The target is a LuxR family transcriptional regulator from Rhodospirillales, possibly just one domain of it: MHQNAAVAASPSGPVAPPPPPRLTPRERQCLSLLGQGLLNKAIAHELGIARVTVDVHIASARRRLGARTREQALVKALRLDLIEVP

The starting binder is a nanobody of 123 residues: QVQLVESGGGLAKPGGSLRLSCVATGTGFRILIMGWYRQAPGKDRELVAEITTSGRTKYADSVKGRFTISRDDAKNAVYLQMSDLKSEDTAVYYCNIKAVYSGGGRVRLESYWGQGTRVTVSS

Predicted starting complex, target first:
């Protein structure tokens, strides 16, 4: 049995929603710059890292958000208030 | 492209009410934040109210308790219920939408503006 046995002794009520995904600082930075219209090469330049590293951060953000595309990842991150795009 | 159609402005007396509406049309976008700004003659455009997809709202202090923003995502519409109108509410009101657009191989958050609807409050 998992940890939830102790939670099952809690007051009966609506099941709490799962916690929102957490993004790393670099994942948030990459998504924020993506939302400003930058392509991955420009994001890499802005952050001083390799383009392939930006690719990895965006792919990781997509997995954490359950997003199939860069657009979906951006939309989900903004809807969950995980990033801001100035 | 997103196009915004505003309606509901006009003349009101102090203490009166108006309801502004704005409908977004177009393809290739996902609306995230909808809001209303206003610009009185000789002044800068200022935020009046905005509402996020999760339903969180933000209001200018000058309109708190008098104006209510709401949205209808099925219609891509945003509304501003203005009550207890005052002469200082006289302005051109602009619908604003922040949306994620995907086109030309880019994905970006973009800001779109309506052409404005005039609200005049005078006795």
């Amino acid at each position: 049995m998992h940890q939830n046995a102790a939670v099952a002794a809690s007051p009966s009520g609506p099941v709490a929603p799962p916690p929102p995904p957490r993004l790393t600082p670099r994942e948030r930075q990459c998504l924020s710059l993506l939302g400003q219209g930058l392509l991955n090469k420009a994001i890499a330049h802005e952050l001083g890292i390799a383009r392939v590293t930006v690719d990895v951060h965006i792919a990781s953000a997509r997995r954490r958000l359950g997003a199939r595309t860069r657009e979906q990842a951006l939309v989900k991150a903004l809807r969950l208030d995980l990033i801001e795009v100035p | 492209q997103v196009q915004l159609v505003e309606s509901g402005g006009g003349l009101a007396k102090p203490g009166g009410s108006l309801r502004l509406s704005c409908v977004a049309t177009g393809t290739g976008f996902r609306i995230l934040i909808m809001g209303w700004y206003r610009q009185a003659p000789g002044k800068d455009r200022e935020l009046v109210a905005e509402i996020t997809t999760s339903g969180r709202t933000k209001y200018a202090d000058s309109v708190k308790g008098r104006f209510t923003i709401s949205r209808d995502d099925a219609k891509n519409a945003v509304y501003l219920q203005m009550s207890d109108l005052k002469s200082e509410d006289t302005a051109v009101y602009y619908c604003n939408i922040k949306a994620v657009y995907s086109g030309g191989g880019r994905v970006r958050l973009e800001s779109y503006w309506g052409q404005g609807t005039r609200v005049t409050v005078s006795s």

The site on the target combines helical residues (Leu34 to Gln36, Arg70, Glu71, Leu74, Val75, Leu78 and Arg79) with loop residues (Gly37 to Leu39, Asp81, Val85 and Pro86). The nanobody initially reaches it through all three binding loops, chiefly CDR3. Numbering runs sequentially along each chain, with no antibody scheme.

All structures and binding effects here are computed predictions, not measurements. Each step makes one or more substitutions in the parent, the best nanobody so far.

How does tryptophan in place of Thr53 affect binding? Negatively, the prediction says. This CDR2 threonine only grazes the target's Arg79. A large ring could cover more of that arginine, but the variant has no reliable pose to show it doing so.

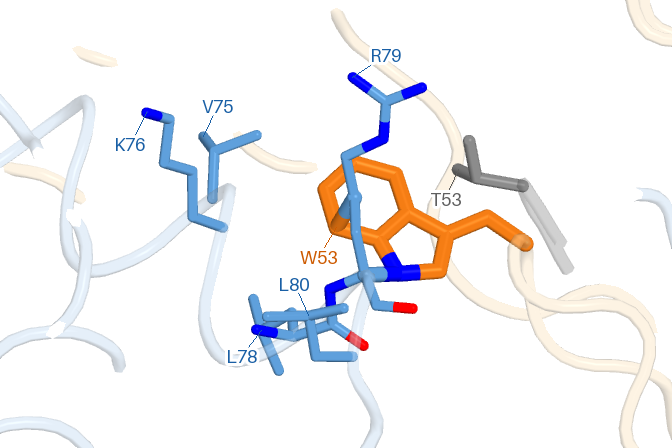
Tryptophan in place of Thr53 near the target's Arg79, with the old side chain gray, the new one orange and target residues blue. Only one of the repeated predictions is pictured each time, with dashes for its possible hydrogen bonds; the text follows the consensus of the predictions, so the two can differ.

Does proline in place of Arg108 make a stronger binder than the parent? No, it is predicted to be weaker. Arg108 in CDR3 rests against the target's Gly37, and the variant's position becomes uncertain. Proline may lack the reach, or constrain the neighboring backbone.

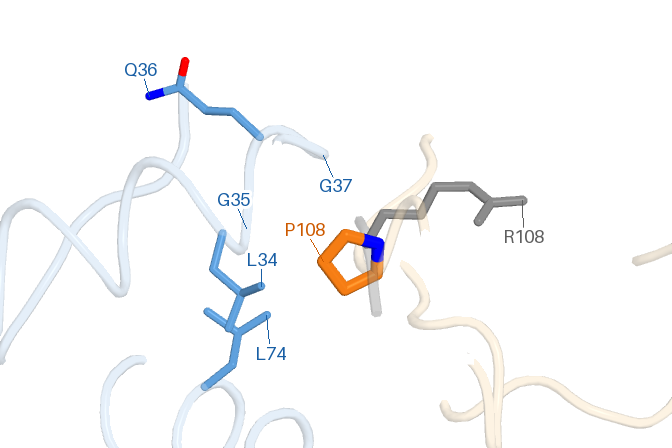
Proline in place of Arg108, with target residues Leu34 to Gly37.

Would lysine in place of Val107 give the target a stronger partner? No, a weaker one is predicted. Val107 lies against the target's Glu71, so a positive charge looks tempting, yet no dependable pose emerges. Perhaps this spot needs compact packing more than charge pairing.

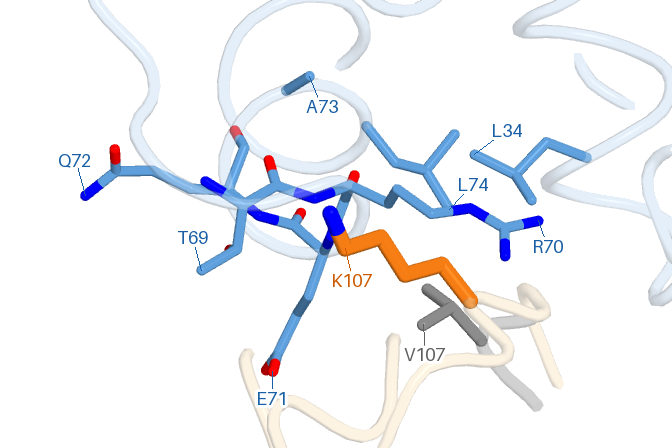
Lysine in place of Val107, overlaid on the parent's pose near the target's Arg70, Glu71 and Leu74.

Can we put lysine in place of Arg30, arginine in place of Thr53, tyrosine in place of Arg106 and histidine in place of Leu109 without losing binding? No, predicted binding drops, and the pose is unresolved. In the parent, Arg106 hydrogen-bonds to the backbone of the target's Gly37, while Leu109 packs against its Leu78 and Val85. Disturbing either could hurt, as could another positive charge near the target's Arg79.

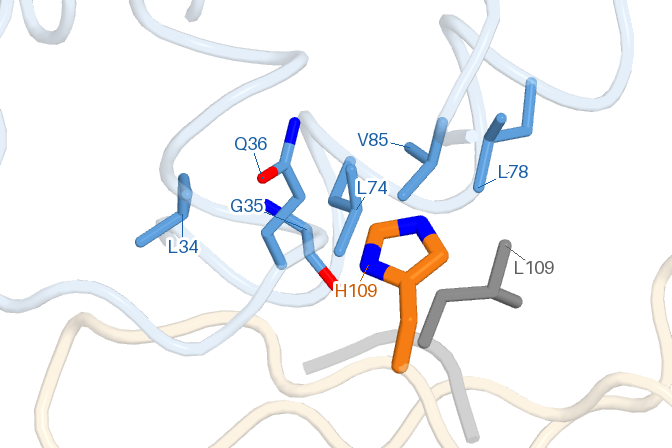
Histidine in place of Leu109, overlaid on the parent's pose near the target's Gly35, Leu78 and Val85.

What does phenylalanine in place of Arg106 do on its own? It lowers predicted binding and leaves the docking uncertain. Besides bonding to Gly37, the arginine leans on the target's Leu39. Phenylalanine could supply a nonpolar surface, but its side chain cannot donate a hydrogen bond, which may explain the loss.

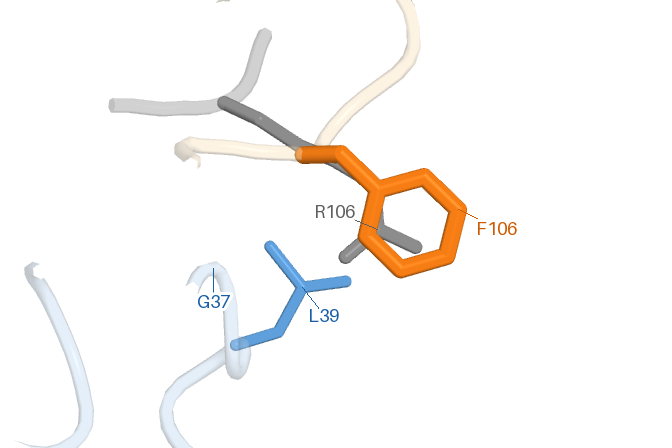
Phenylalanine in place of Arg106, with the target's Gly37 and Leu39.

Is the nanobody stronger with valine in place of Arg108? No, weaker by prediction, and again without a trustworthy pose. Valine and proline both fall short here, suggesting that arginine's long, polar side chain matters beside the target's Gly37.

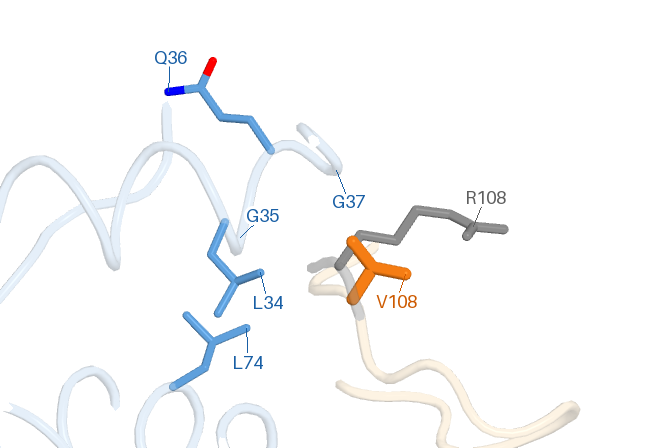
Valine in place of Arg108, with target residues Leu34 to Gly37.

Does the target get a better partner with methionine in place of Leu32, tyrosine in place of Ser102, aspartate in place of Gly105 and isoleucine in place of Arg106? No, a poorer one is expected. The parent's Leu32 meets the target's Leu78 and Arg79, Ser102 meets Glu71, and Gly105 skims Leu39. The variant cannot be placed reliably, and the loss of Arg106 is only one suspect.

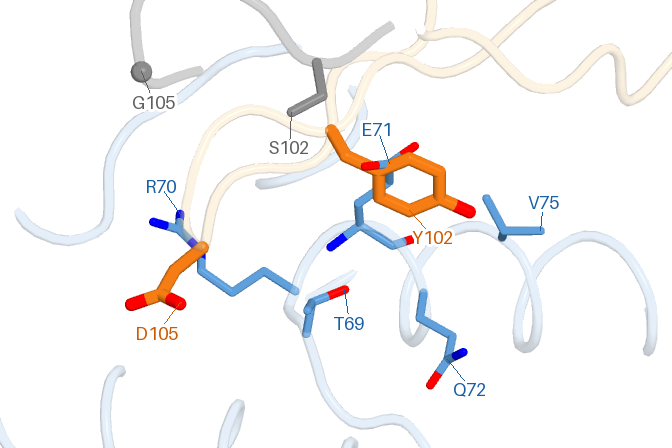
Tyrosine in place of Ser102 and aspartate in place of Gly105, overlaid on the parent's pose near the target's Arg70 and Glu71.

Is it safe to use proline in place of Lys98, phenylalanine in place of Tyr101, serine in place of Gly103 and tryptophan in place of Val107? No, binding is predicted to fall, with no clear pose. Of these CDR3 residues, only Val107 steadily touches the target, at Glu71. Tryptophan may crowd that spot, or the others may reshape the loop.

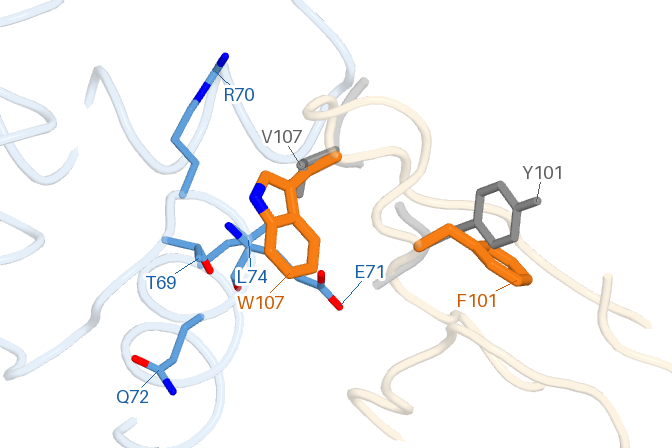
Tryptophan in place of Val107 and phenylalanine in place of Tyr101, overlaid on the parent's pose near the target's Arg70, Glu71 and Leu74.

What is the impact of aspartate in place of Ser102? Negative, according to the prediction. The serine sits against the target's Glu71, so aspartate would bring like charges together. Repulsion is plausible, though the variant's pose is too uncertain to confirm it.

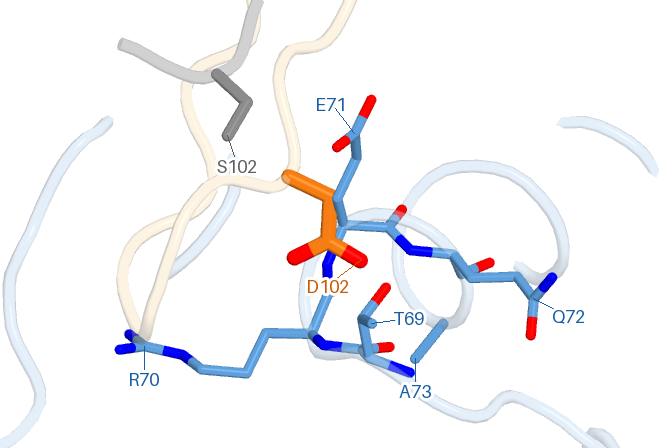
Aspartate in place of Ser102, overlaid on the parent's pose near the target's Glu71.

Does aspartate in place of Ser54 outperform the parent? No, computed binding is weaker and the pose is in doubt. This CDR2 serine brushes the target's Arg79 and Asp81. Any attraction to the former may be outweighed by repulsion from the latter.

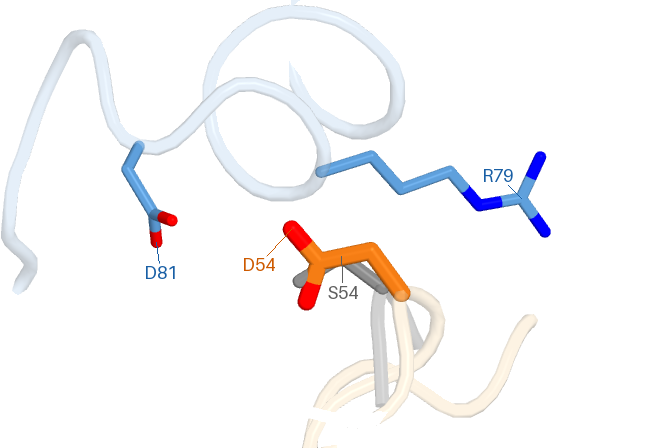
Aspartate in place of Ser54, overlaid on the parent's pose near the target's Arg79 and Asp81.

Would serine in place of Arg30, tryptophan in place of Thr53, lysine in place of Arg56 and leucine in place of Gly105 make a stronger partner? Yes, a stronger one is predicted, and it becomes the parent. Arg30 in CDR1 had put a positive charge near the target's Arg79, whereas Ser30 settles against Val75. Trp53 now packs on Arg79, and the nanobody's Ile33 and Lys98 reach the target's Val85. Lys56 gives up the salt bridge to the target's Asp81, and Leu105 only skims its Leu39.

Since Trp53 alone fared worse, its setting evidently matters. Relief of the charge repulsion may help, but no substitution can take sole credit.

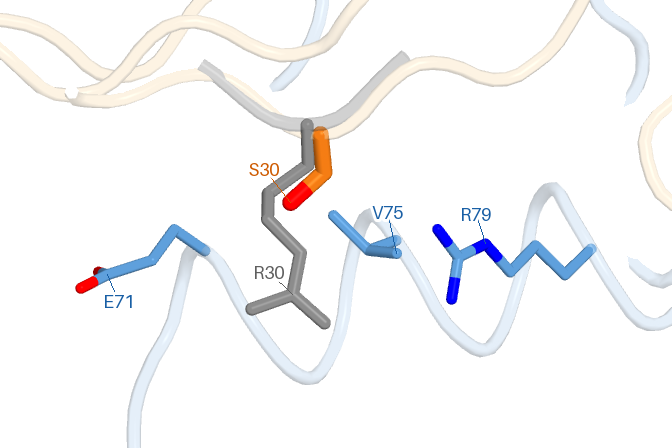
Serine in place of Arg30, with the target's Glu71, Val75 and Arg79.

Can threonine go in place of Ile31 without costing binding? No, predicted binding falls sharply and no firm pose remains. Ile31 hydrogen-bonds to the target's Arg79 through its backbone, which threonine also has, so the contacts don't explain the loss.

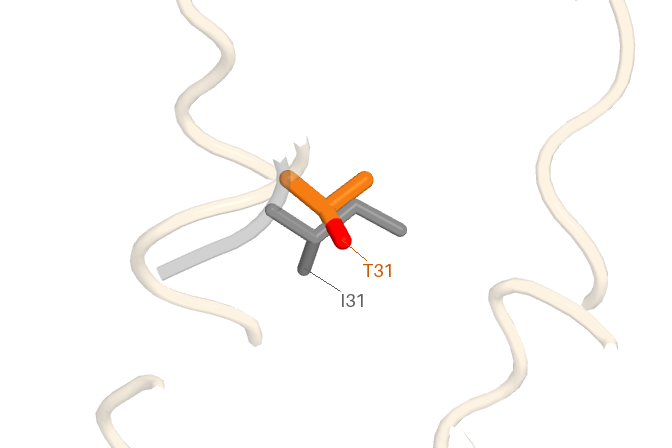
Threonine in place of Ile31, with no target residue close enough to draw.

How does isoleucine in place of Leu32 change binding? It brings a large predicted gain and is carried forward. The packing partners of this CDR1 residue shift from the target's Leu78 and Arg79 to Val75 and Leu78, while Lys98 loses touch with Val85. Isoleucine branches closer to the backbone, a shape that probably fits this hydrophobic helix face better.

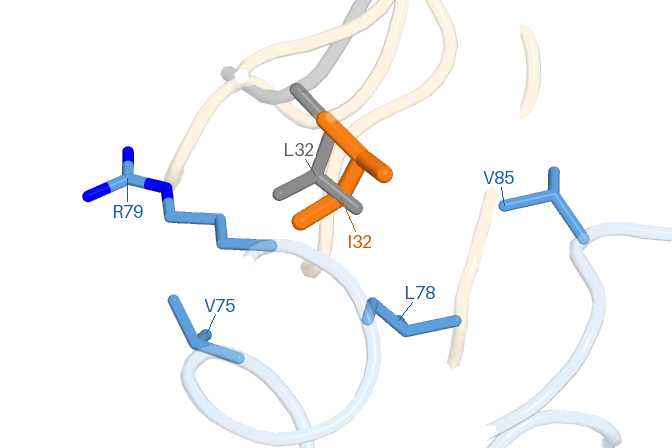
Isoleucine in place of Leu32, with the target's Val75, Leu78, Arg79 and Val85.

Is binding stronger with leucine in place of Ile33, tryptophan in place of both Val100 and Leu109, and valine in place of Arg106? No, it is predicted to be far weaker, with no credible pose. All of these touch the target in the parent: Ile33 at Val85, Val100 at Leu74 and Val75, Leu109 at Leu78 and Pro86, and Arg106 at Gly37 and Leu39. The tryptophans may overfill the interface, and valine cannot replace arginine's hydrogen bond.

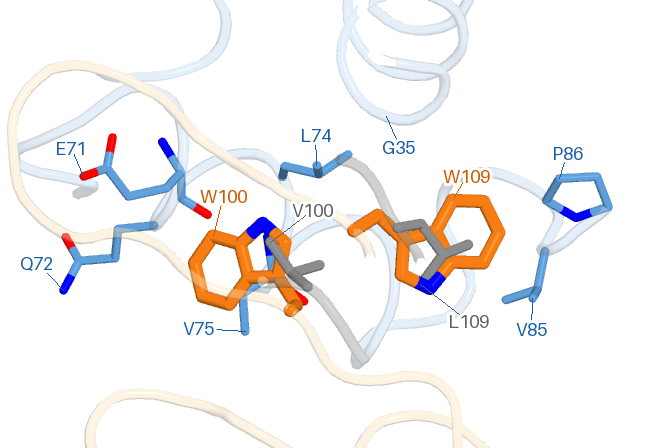
Tryptophan in place of Leu109 and Val100, overlaid on the parent's pose near the target's Leu74, Val75, Val85 and Pro86.

Does the target gain a stronger partner from threonine in place of Val100, methionine in place of Ser102, arginine in place of Leu105 and glycine in place of Arg106? No, a weaker one is predicted. Thr100 and Met102 keep their predecessors' packing partners, Arg105 grazes the target's Leu39, and Val107 adds contact with its Leu34 and Leu74. Gly106, however, lets go of Gly37 and Leu39, a plausible source of the decline.

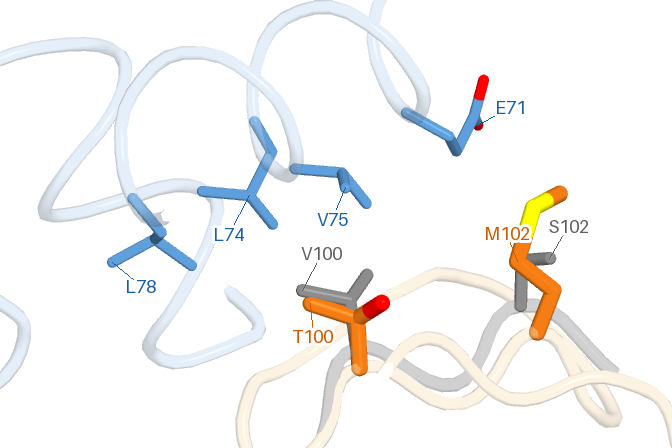
Threonine in place of Val100 and methionine in place of Ser102, with the target's Glu71, Leu74 and Val75.

Can we adopt threonine in place of Ile31, arginine in place of both Thr52 and Tyr101, and glutamate in place of Gly103 without losing binding? Yes, binding is predicted to improve, making this the new parent. Arg52 forms a salt bridge with the target's Asp81, where Thr52 had no steady contact, while the parent's Ser54 and Lys56 release their hold on that aspartate. Arg101 just reaches the target's Glu71, and Glu103 makes no lasting contact.

Elsewhere, Leu105 gains a backbone hydrogen bond to the target's Arg70, Val107 meets Leu34, Lys98 returns to Val85, and Ser102 hydrogen-bonds to Glu71 instead of packing against it. Thr31, so costly alone, keeps the backbone bond to Arg79 in this company. The new salt bridge may drive the gain, but it is never tested separately.

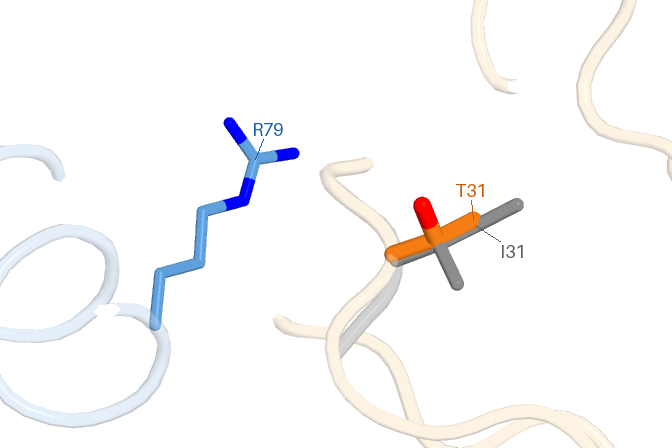
Threonine in place of Ile31, with the target's Arg79.

What is the effect of glycine in place of Ser30, methionine in place of Lys98, isoleucine in place of Ser102 and threonine in place of Arg108? Strongly negative, by prediction. Met98 still meets the target's Val85, but Gly30 has only a faint hold on Val75. Ile102 and Thr108 stay against the target yet lose their predecessors' hydrogen bonds, to Glu71 and the Gln36 backbone respectively. Arg106 also leaves Leu39. Packing alone seems a poor replacement for those polar contacts.

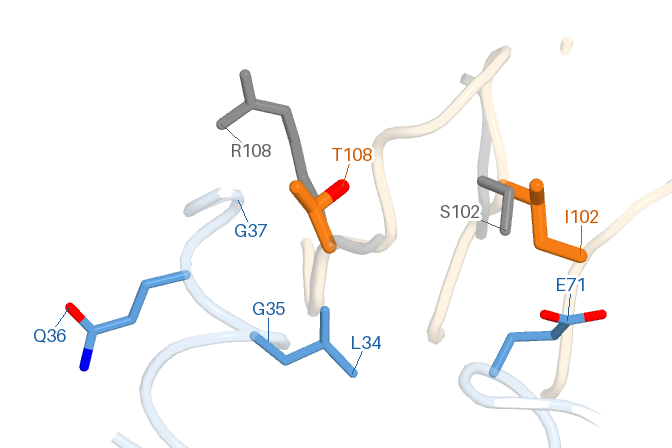
Threonine in place of Arg108 and isoleucine in place of Ser102, with the target's Gln36, Gly37 and Glu71.

Do histidine in place of Thr31, glutamine in place of Trp53, aspartate in place of Arg106 and tyrosine in place of Leu109 make a stronger binder? No, a much weaker one is expected. His31 and Tyr109 preserve their backbone bonds, and Gln53 even adds a hydrogen bond to the target's Arg79. But Asp106 abandons the target's Gly37 and Leu39, Ile33 and Lys98 leave its Val85, and Val107 leaves its Leu34. Those losses apparently outweigh the gains.

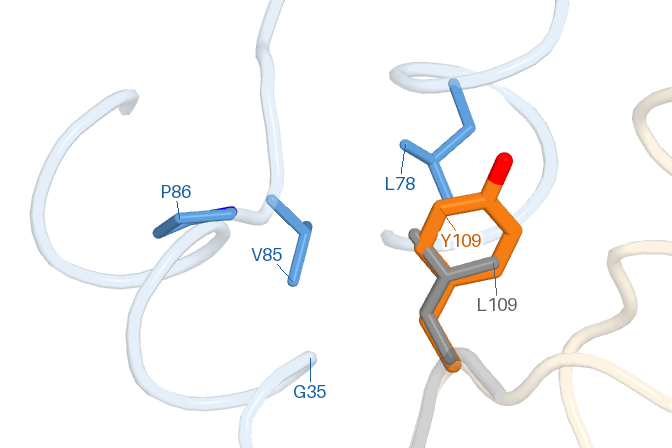
Tyrosine in place of Leu109, with the target's Gly35, Leu78, Val85 and Pro86.

Would isoleucine in place of both Gly28 and Leu105, lysine in place of Thr31 and glycine in place of Val107 give the target a better partner? No, a far weaker one is predicted. Lys31 retains the backbone bond to the target's Arg79, and Ile28 makes no steady contact. Gly107 loses valine's packing against the target's Leu34 and Glu71, along with its backbone bond to Gly37. The bonds from position 105 to Arg70 and from Ser102 to Glu71 also disappear, as does the packing on Val85. A more flexible CDR3 may be responsible.

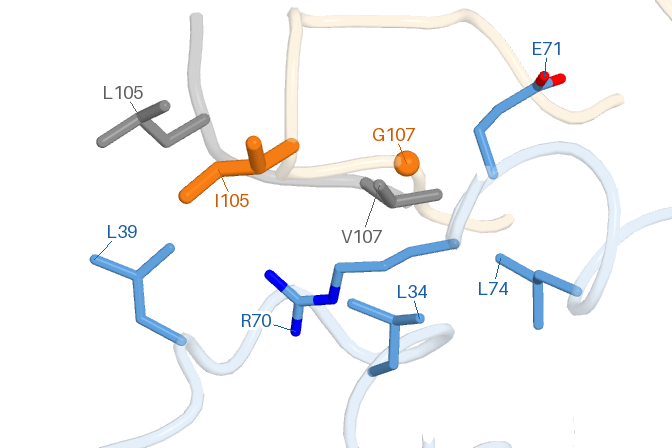
Glycine in place of Val107 and isoleucine in place of Leu105, with the target's Leu34, Arg70 and Glu71.

The best design overall carries Ser30, Thr31, Ile32, Arg52, Trp53, Lys56, Arg101, Glu103 and Leu105. It is predicted to bind far better than the start, with a confidently modelled interface.

Its sequence is: QVQLVESGGGLAKPGGSLRLSCVATGTGFSTIIMGWYRQAPGKDRELVAEIRWSGKTKYADSVKGRFTISRDDAKNAVYLQMSDLKSEDTAVYYCNIKAVRSEGLRVRLESYWGQGTRVTVSS

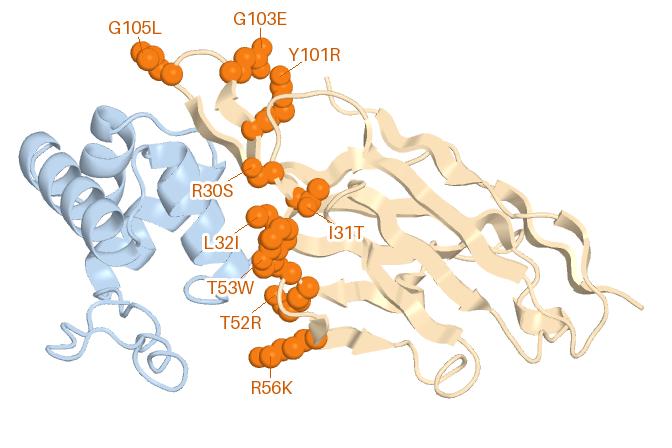
The final complex, with the target pale blue, the nanobody pale orange and side chains that differ from the start as orange spheres.

The predictions favor a binder that covers the target's Leu74, Val75, Leu78 and Val85 with modest aliphatic side chains: Ile32, Ile33, Val100 and Leu109. Isoleucine at 32 has the clearest support, because it improves predicted binding on its own. Along target residues 35 to 37, they favor backbone pairing from Val107 and Leu109, with Arg106 and Arg108 adding hydrogen bonds to the target's backbone. Every design that replaces any of these CDR3 residues fares worse.

Around the charged residues, the favored arrangement has Ser102 beside the target's Glu71, Arg52 paired with its Asp81, and Trp53 against its Arg79 with a small, neutral residue at 30. The backbones of Thr31 and Leu105 add bonds to the target's Arg79 and Arg70. Much of this arrangement arrives in groups of substitutions, so individual contributions remain uncertain.

The predictions disfavor aspartate at 54 or 102, near the target's own acids, and lysine at 107. More tentatively, they disfavor bulky rings at 100, 107 and 109. They also favor judging substitutions in context, since Trp53 and Thr31 each lose alone yet belong to the best design.